The binder covered a stretch of loops and neighbouring helices on arsenate reductase from Streptomyces, a largely polar surface rich in arginine and lysine.

The target sequence: MEIWINPACSKCRSAISLLDAEGAEYTVRRYLEDVPSAEEITAVLDRLHLEPWDITRTQEPVARELGLKEWPRDASARDRWITALTEHPKLIQRPIITADDGTALVARSEEAVREALSHSGKDRATEDGSTPA

The starting design, a 73-residue minibinder: QPYLSRKEATRLVRYRYYNVVKTMVNEQGMTLQQIYDSDVWDNIYKLAEKYGLDVDPAADILEKMVEKIKAQQ

The site included a target loop running from T56 to E60, followed by a helix bearing P61, R64 and K69. The binder met it with its second, third and fourth helices. Every structure here was modelled, and each change's effect on binding was computed rather than measured. Each candidate was built on the best design so far, the current lead, and compared with it.

## Candidate 1: V55->T and K68->E

With V55->T and K68->E, both in helix 4, the design underperformed in silico. The binder's V55 had rested against target Q59, E60 and P61. Threonine, similar in shape but with a hydroxyl in place of a methyl, hydrogen-bonded to E60 and lost the contact with P61. Binder position 68 had no lasting contact in either form, so the new hydrogen bond showed only that an added interaction need not make a better design.

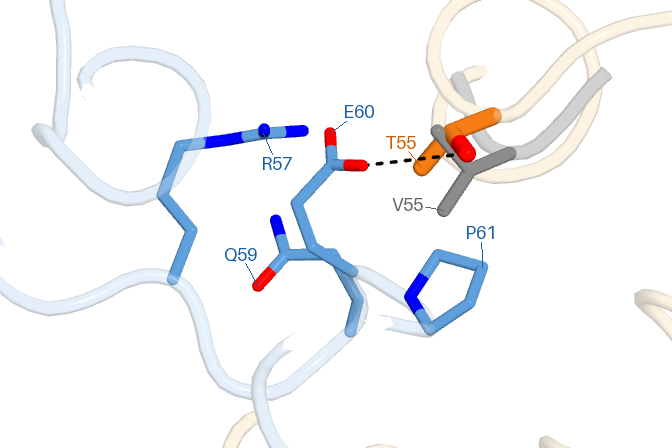
V55->T beside target R57, Q59, E60 and P61, with the old side chain in gray, the new one in orange and target residues in blue. Dashes in these pictures mark polar contacts in a single prediction; the text goes by what most predictions agree on, which may be fewer bonds.

## Candidate 2: D42->E and V55->T

Pairing D42->E in helix 3 with V55->T produced a large predicted loss. The longer E42 kept the salt bridge to target R64, and the binder's D39 formed another to the same arginine. T55 again exchanged target P61 for a hydrogen bond to E60. These contacts did not explain so steep a drop.

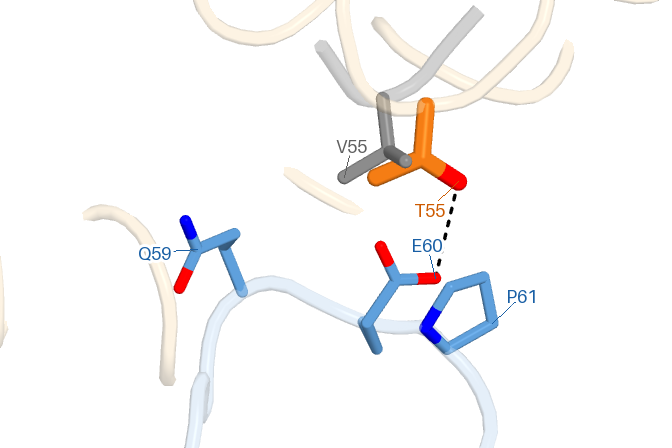
V55->T next to target Q59, E60 and P61.

## Candidate 3: N19->D and V55->T

The combination of N19->D and V55->T was predicted to be deleterious. Binder position 19, in helix 1, held no stable contact before or after. T55 stayed against target Q59 and E60 but left P61, this time without gaining a hydrogen bond. The lost packing may have mattered, though its effect could not be separated from that of the added charge.

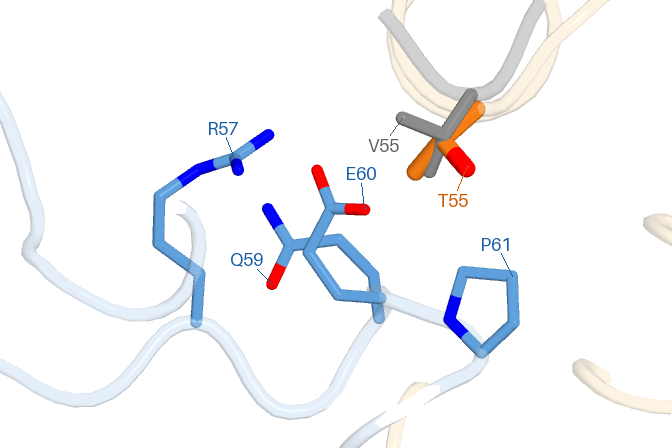
V55->T with target R57, Q59, E60 and P61.

## Candidate 4: Q33->F and Y36->E

Two changes in helix 2, Q33->F and Y36->E, underperformed badly in silico. In the current lead, Q33 hydrogen-bonded to target T58 and Y36 lay against target Q59. The candidate could not be placed reliably on the target, so its contacts were unknown. Phenylalanine lacks glutamine's hydrogen-bonding amide, and glutamate lacks tyrosine's broad ring, so either could have been costly.

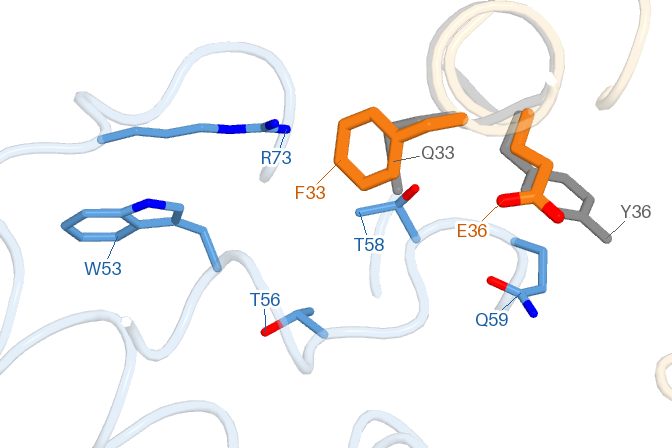
Q33->F and Y36->E laid onto the current lead's pose, near target W53, T56, T58, Q59 and R73.

## Candidate 5: D39->E, W41->Q and V55->K

A large predicted loss followed D39->E, W41->Q and V55->K. The binder's D39 had only grazed target K69, but W41, also in helix 3, both pressed against target Q59 and hydrogen-bonded to its backbone. No dependable binding geometry emerged. Removing the indole while putting a long, charged lysine in place of V55 plausibly stripped away much of the packing around Q59.

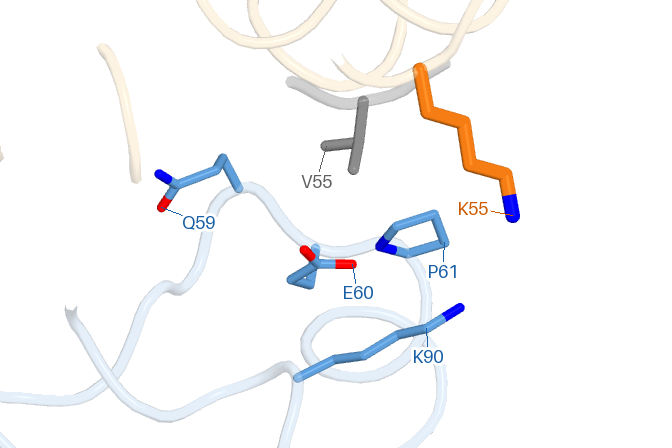
V55->K superimposed on the current lead's pose, with target Q59, E60, P61 and K90.

## Candidate 6: D37->R and V55->E

D37->R with V55->E was predicted to be strongly deleterious. In helix 2, D37 had hydrogen-bonded to target T58, leaned on K69 and formed a salt bridge with R73. The new complex was too uncertain to read. Arginine would probably have been repelled by those basic residues, while the binder's E55 would have brought a negative charge beside target E60.

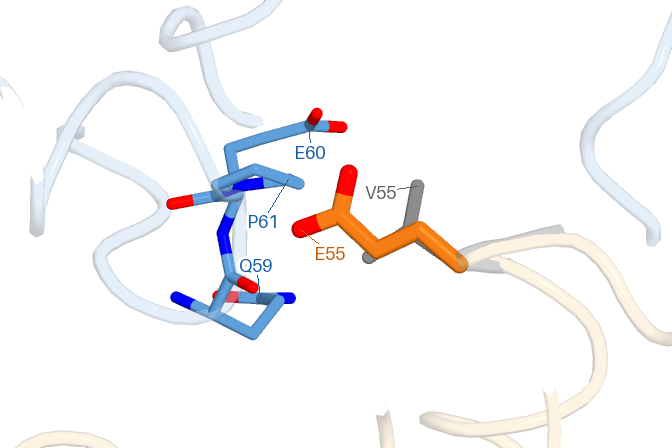
V55->E laid onto the current lead's pose beside target Q59, E60 and P61.

## Candidate 7: D37->E, V55->T and A59->S

Carrying D37->E, V55->T and A59->S, this candidate outperformed the starting design in silico and became the current lead, with all three changes kept. E37 preserved the salt bridge to target R73 and the contact with K69, trading the hydrogen bond to T58 for a backbone hydrogen bond with K69. T55 bonded to target E60 and gave up P61. The binder's S59, in helix 4, lightly brushed target R57 as well as Q59.

No single change could take the credit. V55->T had also appeared in three predicted losses, which suggested that the accompanying changes mattered.

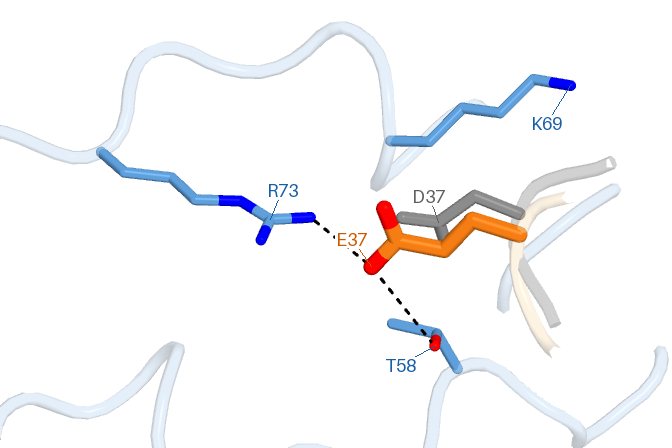
D37->E among target T58, K69 and R73.

## Candidate 8: Q33->T and W41->S

Q33->T and W41->S brought a large predicted loss against the new lead. Both shortened side chains that had reached the target loop, Q33 to bond with T58 and W41 to hold Q59. The model settled on no trustworthy arrangement. Threonine may have been too short for the first job, and serine offers little of tryptophan's surface for the second.

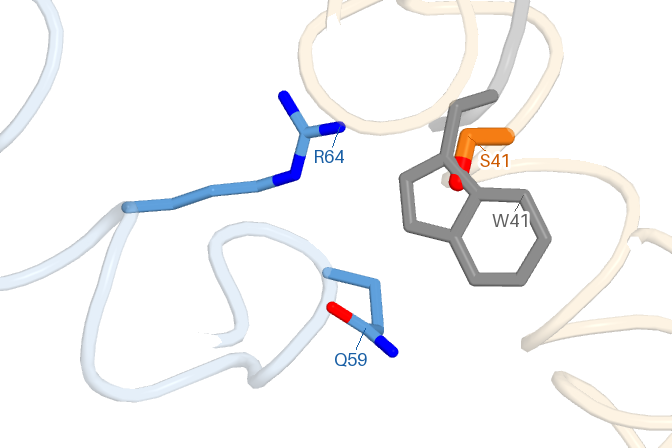
W41->S near target Q59 and R64.

## Candidate 9: W41->E and T55->N

The candidate with W41->E and T55->N underperformed by a wide margin in silico. Both original residues had touched target Q59, with W41 bonding to its backbone and T55 to target E60. The replacements could not be located with confidence. Glutamine, serine and glutamate at binder position 41 had now all accompanied large predicted losses, hinting that the ring mattered, although none was tried alone.

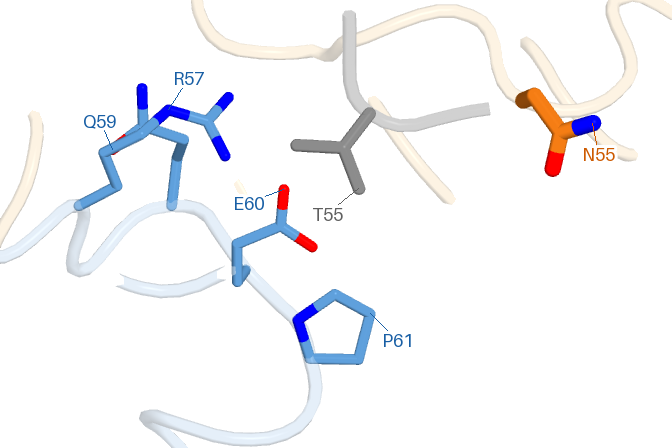
T55->N overlaid on the current lead's pose, with target R57, Q59, E60 and P61.

## Candidate 10: E37->R, D56->L and E63->W

Together, E37->R, D56->L and E63->W were predicted to be highly deleterious. Each removed a binder acid paired with arginine on the target: E37 with R73 and, in helix 4, D56 with R57 and R94 and E63 with R108. No reliable complex was obtained. Losing this charge complementarity, and reversing it at position 37, was the likely cause.

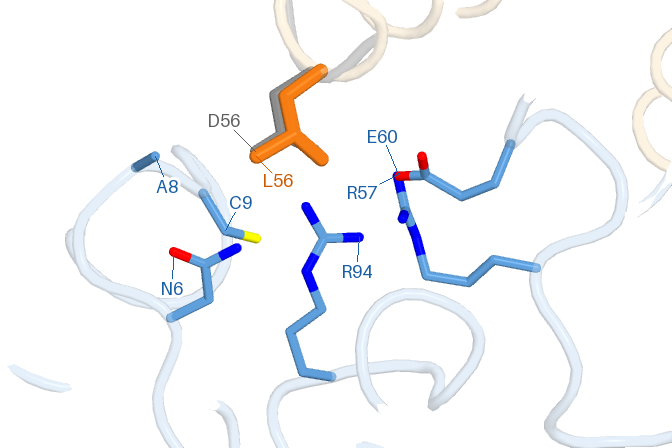
D56->L laid onto the current lead's pose, among target N6, A8, C9, R57, E60 and R94.

## Candidate 11: T23->R and E37->D

T23->R with E37->D was predicted to be neutral, and the current lead stayed. Binder position 23, in helix 1, made no persistent contact either way. The shorter D37 lost the salt bridge to target R73 and only skimmed T58, R64 and K69. Elsewhere, the binder's Y36 gained a backbone hydrogen bond with target R64, and T55 left target Q59 for P61 and a hydrogen bond to K90. Those adjustments may have offset the missing bridge.

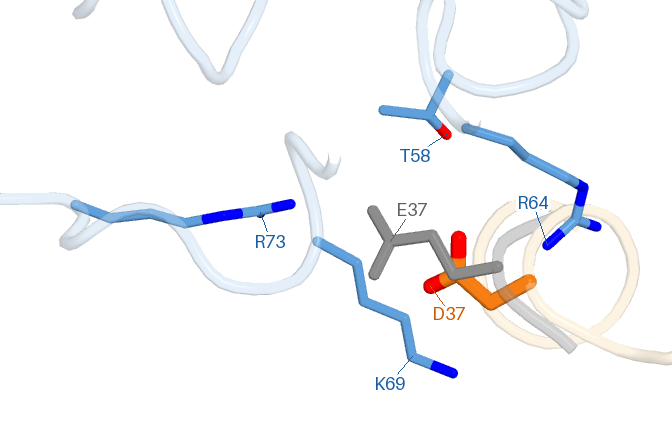
E37->D with target T58, R64, K69 and R73.

## Candidate 12: P2->N and V20->I

P2->N and V20->I yielded a predicted gain, and both were carried forward. Neither of these helix 1 positions engaged the target steadily before or after, so the contacts offered no explanation. An effect on the binder's own fold was possible, since asparagine frees the backbone from proline's constraint and isoleucine adds a little hydrophobic bulk.

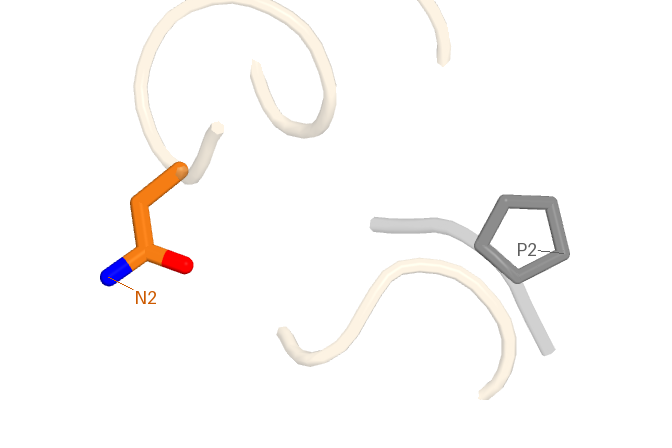
P2->N with the old binder laid onto the new pose and no target residue near enough to draw.

## Candidate 13: Q33->N and D56->Q

For Q33->N and D56->Q, the result was a large predicted loss. In the current lead, Q33 hydrogen-bonded to target R73 and the backbone of W53, while D56 bridged target R57 and R94. The candidate's placement was uncertain. Both changes looked mild, but asparagine has less reach than glutamine, and a neutral amide cannot form aspartate's salt bridges. Either shortfall could have been responsible.

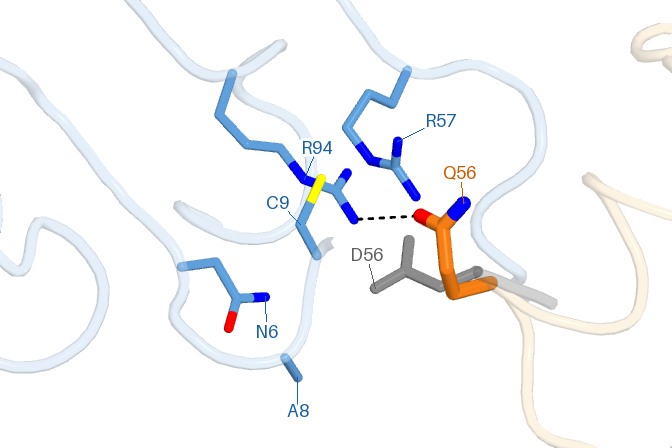
D56->Q near target N6, A8, C9, R57 and R94.

## Candidate 14: E37->D and K68->E

With E37->D and K68->E, the design markedly underperformed in silico. E37 had engaged target T58, K69 and R73, whereas D37 made only glancing contact with T58, R64 and K69. The binder's Q33 switched from target W53 to T58, and D56 picked up target N6 and A8. Binder position 68 again had no steady partner.

E37->D had been tolerated in candidate 11, so shorter reach was unlikely to be the whole story. The different background or the charge reversal at position 68 may have contributed.

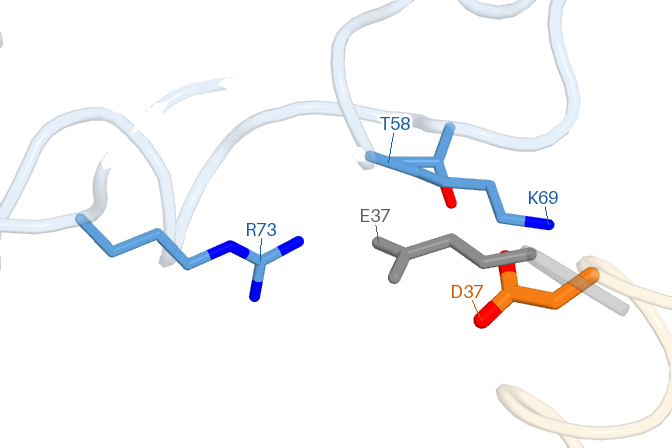
E37->D beside target T58, K69 and R73.

## Candidate 15: Q33->I and Y36->L

Q33->I and Y36->L were predicted to be severely deleterious. The binder's Q33 had bonded to target W53 and R73, and Y36 had rested on target Q59, but no credible pose showed what replaced those contacts. Isoleucine's side chain cannot hydrogen-bond, and leucine may have been a poor substitute for a flat aromatic ring.

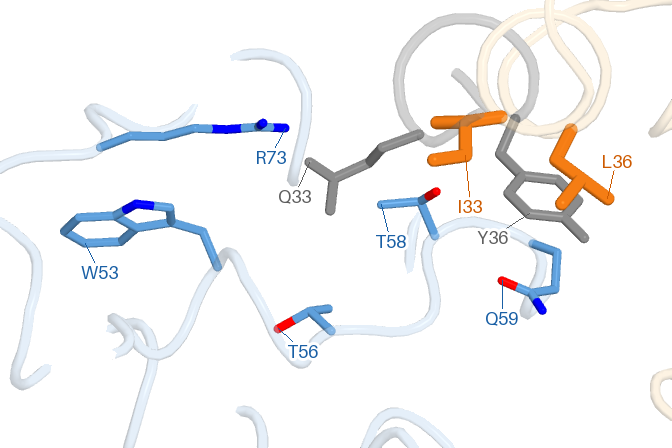
Y36->L and Q33->I with target W53, T56, T58, Q59 and R73.

## Candidate 16: K7->R and K64->N

K7->R in helix 1 and K64->N in helix 4 were predicted to be beneficial, and both were kept. Neither position had a lasting target contact in either form. Elsewhere, the binder's Y36 and S38 gained backbone hydrogen bonds with target R64, and S59 bonded to target Q59. The changes may have subtly altered how the binder sat, though the contacts did not reveal how.

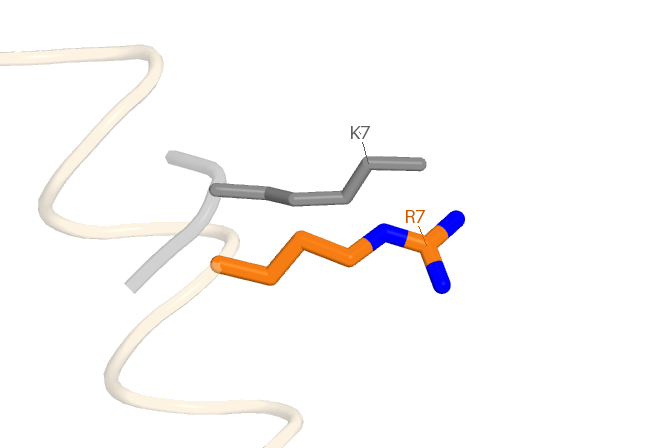
K7->R, with no target residue close enough to be shown.

## What the predictions favored

Candidate 16 was the best design overall and far outperformed the start in silico. It carried P2->N, K7->R, V20->I, D37->E, V55->T, A59->S and K64->N.

Its sequence: QNYLSRREATRLVRYRYYNIVKTMVNEQGMTLQQIYESDVWDNIYKLAEKYGLDTDPASDILENMVEKIKAQQ

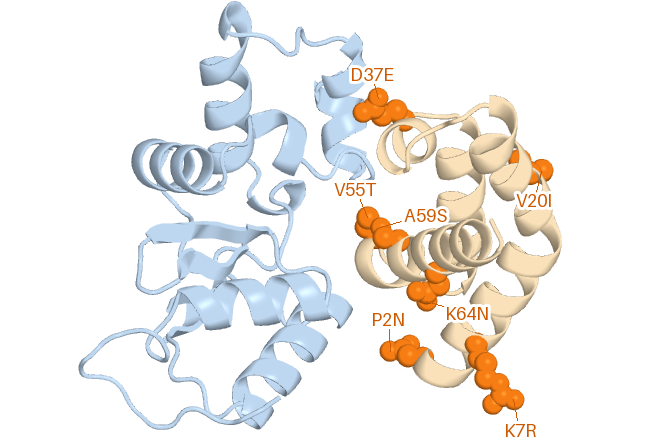
The final complex, with the target in pale blue, the binder in pale orange and side chains that differ from the start as orange spheres.

The predictions favored a binder that met this basic surface with acids. In the confidently modelled final interface, the binder's E37 paired with target R73, D42 with R64, D56 with R57 and R94, E63 with R108, and E67 with K11. The best design had glutamate at 37 and aspartate at 42, although neither length preference was isolated.

They also favored aromatic packing, with the binder's Y36 and W41 against target Q59 and Y45 against target P61. Glutamine at binder position 33 supplied hydrogen bonds to target W53 and R73. Small side chains fitted beside the target loop, valine or threonine at binder position 55 and serine at 59.

The changes to avoid were those that accompanied large predicted losses and an uncertain pose: replacing Q33, Y36 or W41, neutralizing D56, placing arginine at 37, or putting a charge at 55. All came in combination with other changes, so these warnings remained inferences. With the acids and aromatic rings in place, the predictions left room for further gains at positions away from the interface.